# Mutating a nanobody against a halobacterial metal-binding protein

The target was a metal-binding protein from Halobacteria, possibly a single domain of it: MKSQEHIHLHALLFEVRRELEQEGAVPPGAFDTYDEQPVRPTHIHKGKEAHKSGIKLLLKGIRRSIQKHPPPENAPPT

The starting nanobody, numbered sequentially like the target, was: QVQLVESGGGLVQAGDSLTLSCAASGRTDDVIIMGWFRQHPGKEREFVASIFLILGYTYYADSVKGRFTISRDDVKNMVYLQMNSLKPEDTAVYYCAAFSLSDLGDDEDLYEYWGQGTQVTVSS

Co-folded model of the target and the binder:
Amino acid sequence: MKSQEHIHLHALLFEVRRELEQEGAVPPGAFDTYDEQPVRPTHIHKGKEAHKSGIKLLLKGIRRSIQKHPPPENAPPT
Amino acid sequence: QVQLVESGGGLVQAGDSLTLSCAASGRTDDVIIMGWFRQHPGKEREFVASIFLILGYTYYADSVKGRFTISRDDVKNMVYLQMNSLKPEDTAVYYCAAFSLSDLGDDEDLYEYWGQGTQVTVSS
Repeated sequence: MKSQEHIHLHALLFEVRRELEQEGAVPPGAFDTYDEQPVRPTHIHKGKEAHKSGIKLLLKGIRRSIQKHPPPENAPPT
Repeated sequence: QVQLVESGGGLVQAGDSLTLSCAASGRTDDVIIMGWFRQHPGKEREFVASIFLILGYTYYADSVKGRFTISRDDVKNMVYLQMNSLKPEDTAVYYCAAFSLSDLGDDEDLYEYWGQGTQVTVSS
């Protein structure tokens, strides 16, 4: 498997994080471990394992956001 | 273990539409992302579209935005790629991919599963 597939998976999850932040669904500290490491989706020369690590950390923050801040009953549709 | 089977490829004319299907079977409960990639002859596989299954968010390569739509049927464990306004440069082998996360303990791991591919050929 080439690093480009992981780059785009990384980019998808980064966009999911951005959407959750715009909705106010992200609890404090949910993405701290992601933010502490330097690899981002735009770093196209980084290897597969670096992007895979970022992916796992994004998923951890996304899970925390879904579980801690479920959508309110009258939230706007997404 | 997740198995993926693509279908729906074929030969079409520029401007036509085509729908690809991907059937997922096996241990699909842990699959969090499904998507489509394509490979032109002699080139690396490139991203086309993906869907985050938990929330339904989609993401597209710039070259296909507005022409391709990824969708899903969770009851059937199917993901679709609707391809409209096809161009000769869309000619490639299209692969379905699934990504699952192990949730055992604190050490999560990301597993990748790939279909065998379906050929799409767009003639000018």

Nothing was measured in a lab; all structures and outcomes were computed.

## 1. L55V/L110W

The L55V/L110W design was predicted to perform worse than the parent sequence, here the starting nanobody. W110 settled against target L9, I55 and L59, but the shorter V55 lost target L20, and binder Y57 lost its hydrogen bond to target E23. These losses may have outweighed the new packing, and the pair was dropped.

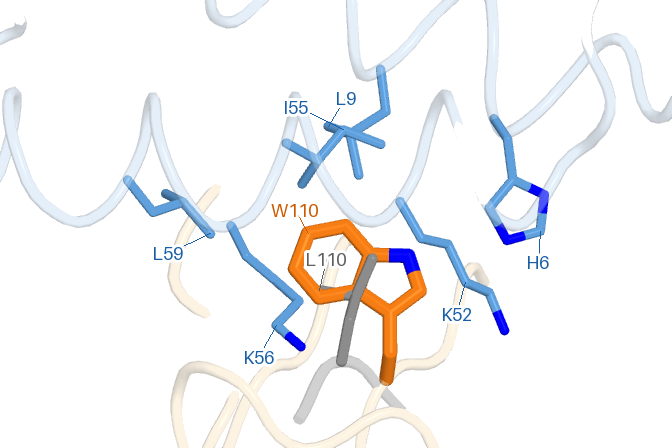
L110W near target L9, I55 and L59, with the old side chain gray, the new one orange and target residues blue. Each close-up shows one of several predicted models, with close polar atoms joined by dashes; the description keeps to bonds found in a majority of the models.

## 2. L101E

Relative to the parent sequence, L101E made the nanobody a far better predicted binder. This CDR3 leucine had rested against target L59 and R63; glutamate instead formed a salt bridge with R63, probably suiting its positive charge better. The nanobody also shifted, bringing its L110 against target H6 and L9. L101E was carried forward.

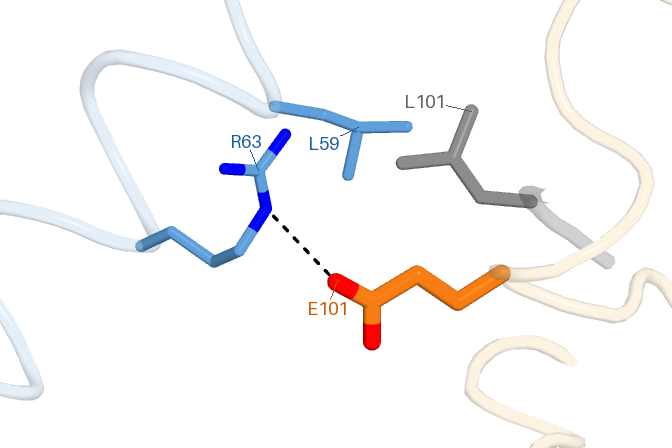
L101E beside target L59 and R63.

## 3. S50M

With S50M, affinity was expected to decrease. The small CDR2 serine had only grazed target L12, whereas methionine pressed against target H8, L9 and L12. However, the nanobody moved, and its L104 and L110 lost packing, suggesting too little room for the added bulk. Serine stayed.

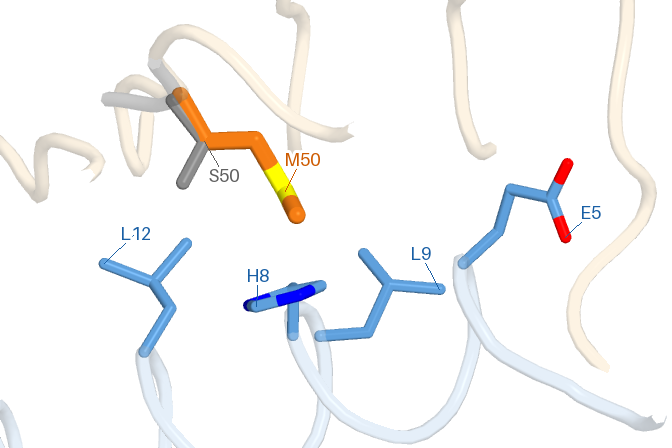
S50M among target E5, H8, L9 and L12.

## 4. I33V/F52T

The I33V/F52T design was predicted to perform far worse than the parent sequence. In CDR2, F52 had covered target L12, L13, V16 and I62, but threonine reached only L12 and V16. In CDR1, V33 also lost target L13. Thinner coverage of this hydrophobic patch probably hurt, and the pair was discarded.

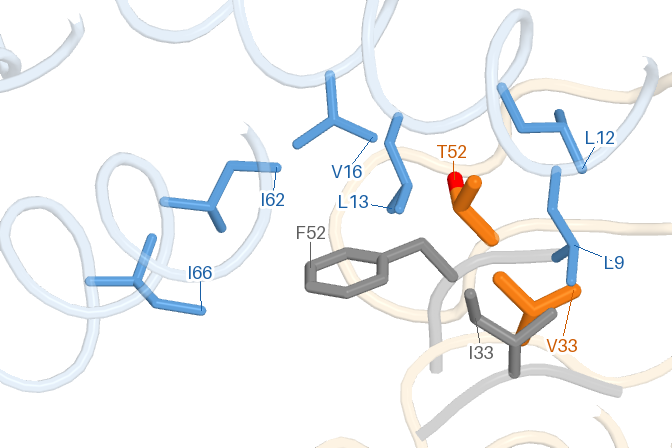
F52T and I33V with target L9, L12, L13, V16 and I62.

## 5. I33V/G105D

I33V/G105D made the nanobody a better predicted binder. V33 kept target L9 and L12 but lost L13, while D105 in CDR3 merely brushed target K56. Binder L104 gained a backbone hydrogen bond to target K52, perhaps reflecting a better-seated loop. Both mutations were kept, and their success pointed to F52T as the likelier problem in design 4.

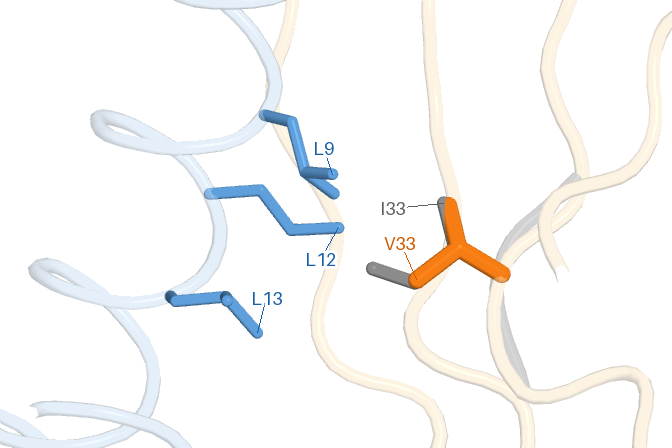
I33V beside target L9, L12 and L13.

## 6. F99Y/E101Y

Under F99Y/E101Y, predicted affinity fell. In CDR3, position 99 still contacted target L9, while Y101 kept target L59 but gave up the salt bridge to target R63. Binder D103 took over that bridge in a shifted complex, but binder L104 lost its hold on target K52 and I55. Neither mutation was kept.

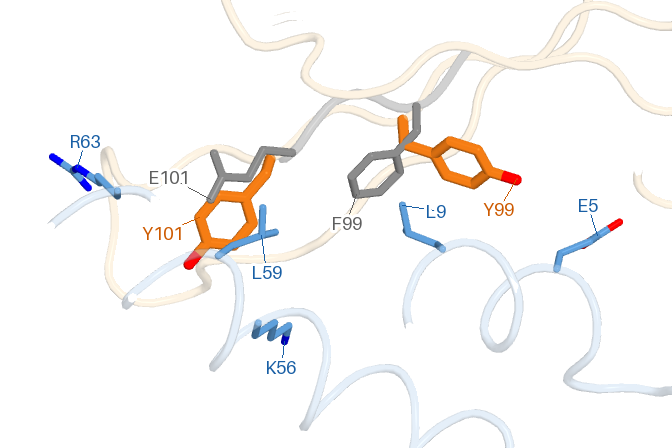
E101Y and F99Y with target L9, L59 and R63.

## 7. F52W/L110I

Against the target, F52W/L110I was predicted to fare far worse than the parent sequence and was rejected. F52 had occupied the patch around target L12, and L110 had rested on target H6 and L9. Tryptophan may have been too large, but the complex could not be modelled reliably enough to tell.

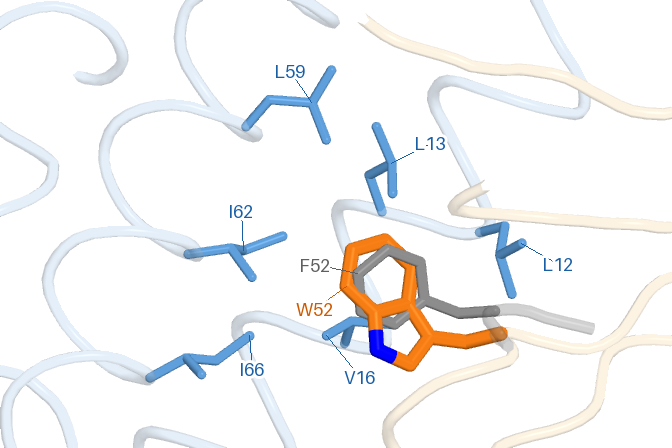
F52W with target L12, L13, V16 and I62.

## 8. L55Y/D109N

L55Y/D109N left the nanobody a roughly equivalent predicted binder. In CDR2, Y55 preserved contact with target L20 and I66, adding target P71 and a hydrogen bond to the target's H69 backbone. In CDR3, N109 removed a repulsion with target E5 but also a salt bridge to target K48. Gains and losses may have cancelled, and the parent sequence stood.

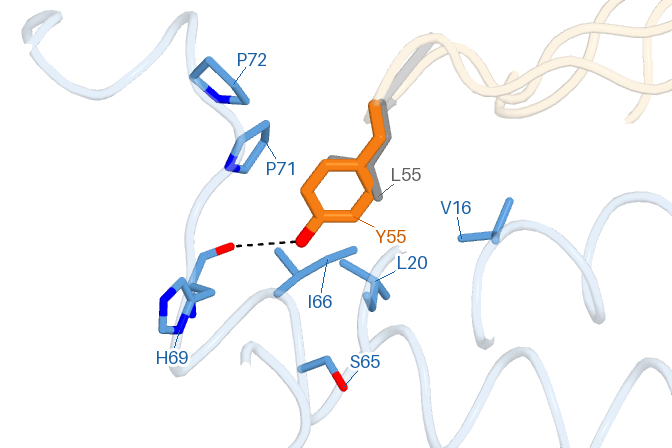
L55Y near target L20, I66, H69 and P71.

## 9. F99Y/E108R

With F99Y/E108R, affinity was expected to drop. Y99 stayed on target L9, but CDR3 position 108, formerly grazing target K48, now placed a positive charge near target R63. The complex shifted, and binder E101 left target L59. Repulsion may have contributed, though F99Y was shared with design 6. Both mutations were dropped.

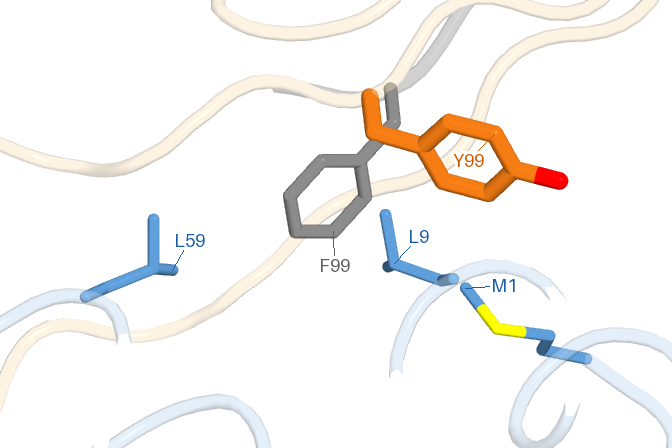
F99Y with target M1, L9 and L59.

## 10. Y59R/F99V

The Y59R/F99V design was predicted to outperform the parent sequence. In CDR2, R59 retained tyrosine's packing against target A11 and L12, adding a hydrogen bond to target H8 and a salt bridge to target E15. The smaller V99 still reached target L9, and binder D105 now paired with target K56. The new charge pairs plausibly helped, although neither mutation was tested alone. Both were carried forward.

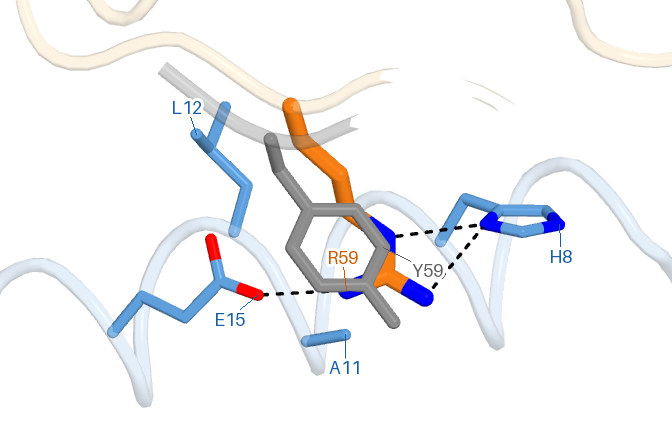
Y59R among target H8, A11, L12 and E15.

## 11. L55G

Relative to the parent sequence, L55G gave a poorer predicted binder. Leucine had lain against target L20 and I66, whereas glycine, lacking a side chain, made no lasting contact. Binder I54 picked up target I66, apparently without making up the loss. Leucine was retained.

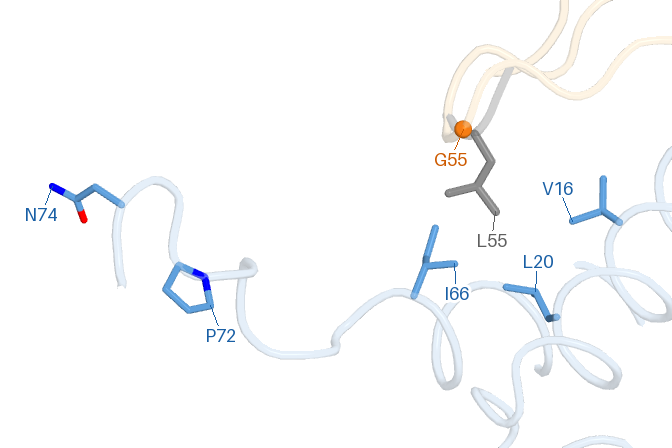
L55G near target V16, L20 and I66.

## 12. L55G/D109E

With L55G/D109E, predicted affinity fell sharply. Position 55 again lost target L20 and I66, and binder Y57 lost its hydrogen bond to target E23. E109 traded repulsion with target E5 for a salt bridge to target K48, yet comparison with design 11 suggested that this attractive-looking exchange carried a cost. The pair was discarded.

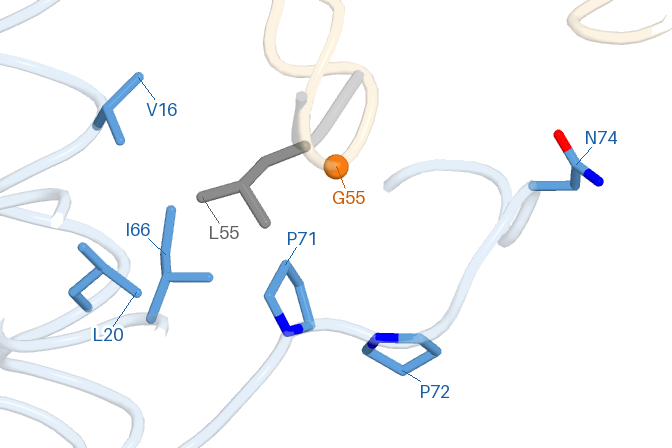
L55G with target L20, I66 and P71.

## 13. Y57F/D109E

The Y57F/D109E design was predicted to underperform the parent sequence. In CDR2, F57 stayed against target V16 and E19 but lacked the hydroxyl that had bonded to target E23. E109 scarcely reached target K48, and CDR3 lost polar contacts with target K52 and K56. Either mutation could have been responsible, and neither was kept.

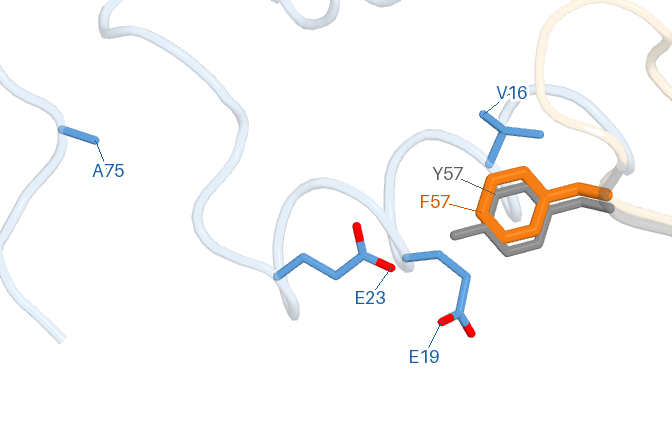
Y57F beside target V16, E19 and E23.

## 14. T58I/L104F

T58I/L104F made the nanobody a poorer predicted binder. CDR2 position 58 remained at the fringe of the interface. F104 lay against target K52, I55 and K56, but leucine's backbone hydrogen bond to K52 was gone, and binder L110 lost target I55. The ring may have unsettled CDR3. The parent sequence stood.

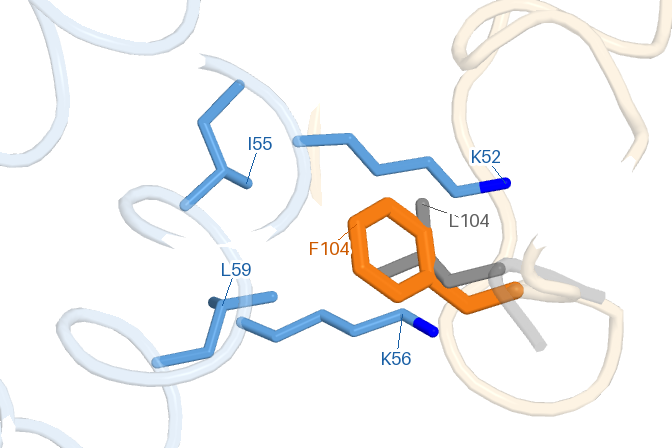
L104F among target K52, I55, K56 and L59.

## 15. V33F/L55Q

Under V33F/L55Q, affinity was expected to decrease greatly. F33 reached only the same target residues as valine, L9 and L12, while polar Q55 kept target I66 but lost L20. Binder I32 also left target L59. Crowding in CDR1 and weaker hydrophobic contact in CDR2 were both plausible causes. The pair was rejected.

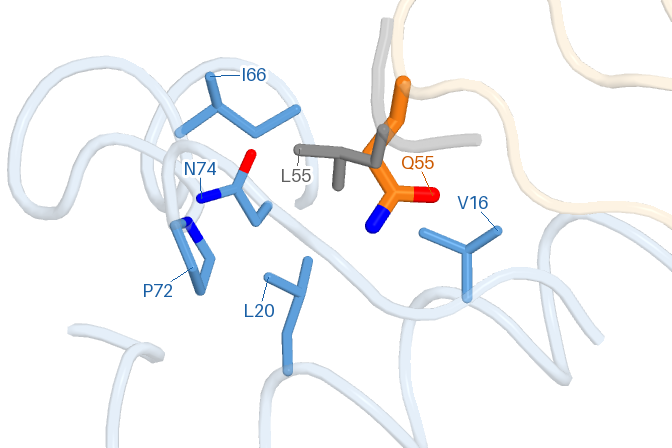
L55Q near target V16, L20 and I66.

## 16. S50I/G56F

Against the target, S50I/G56F was predicted to do far worse than the parent sequence and was dropped. The two small CDR2 residues had only skimmed target L12 and P77, respectively. No dependable structure emerged to explain the result, though crowding at position 50 would agree with design 3.

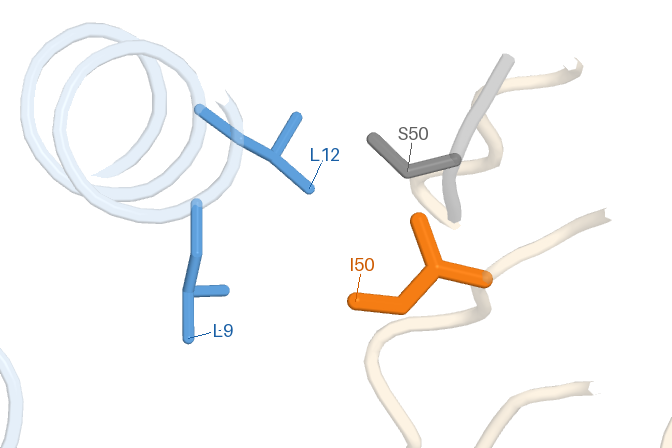
S50I beside target L9 and L12.

## 17. Y57M

Y57M left predicted binding about equal to that of the parent sequence. Methionine lay along target E15, V16 and E19 without tyrosine's hydrogen bond to target E23. That bond therefore seemed dispensable, so its loss alone was an unlikely explanation for design 13. Tyrosine stayed.

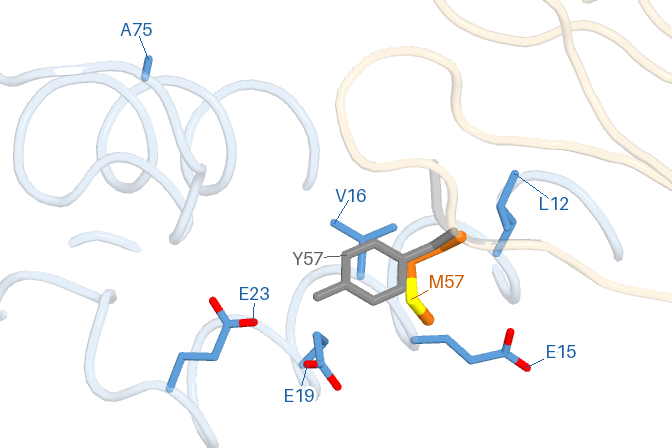
Y57M with target E15, V16, E19 and E23.

## What the predictions favored

The best design, predicted to bind far better than the start, carried I33V/Y59R/F99V/L101E/G105D: QVQLVESGGGLVQAGDSLTLSCAASGRTDDVIVMGWFRQHPGKEREFVASIFLILGYTRYADSVKGRFTISRDDVKNMVYLQMNSLKPEDTAVYYCAAVSESDLDDDEDLYEYWGQGTQVTVSS

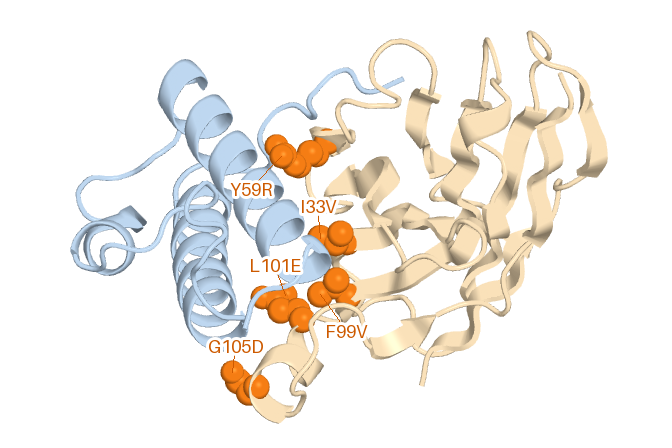
The final complex, with the target pale blue, the binder pale orange and side chains that differ from the start as orange spheres.

The predictions favored a closely fitted hydrophobic center against the target's helices. Binder F52 covered target L12, L13, V16, L59 and I62, while binder V33, V99 and L110 gathered around target L9. Binder position 55 did best with a sizeable, largely nonpolar side chain reaching target L20 and I66, and position 57 accepted tyrosine or methionine over target V16 and E19.

Around that center, they favored complementary charges: binder E101 with target R63, binder R59 with target E15, and binder D105 with target K56. Only the benefit of E101 was isolated by a single mutation.

They disfavored bulk at binder position 50 and glycine at 55. Designs that replaced F52 or introduced Y99 or E109 also lost ground, though always with a second mutation present. Extra contacts at one residue often brought no predicted gain when CDR3 lost its own contacts nearby.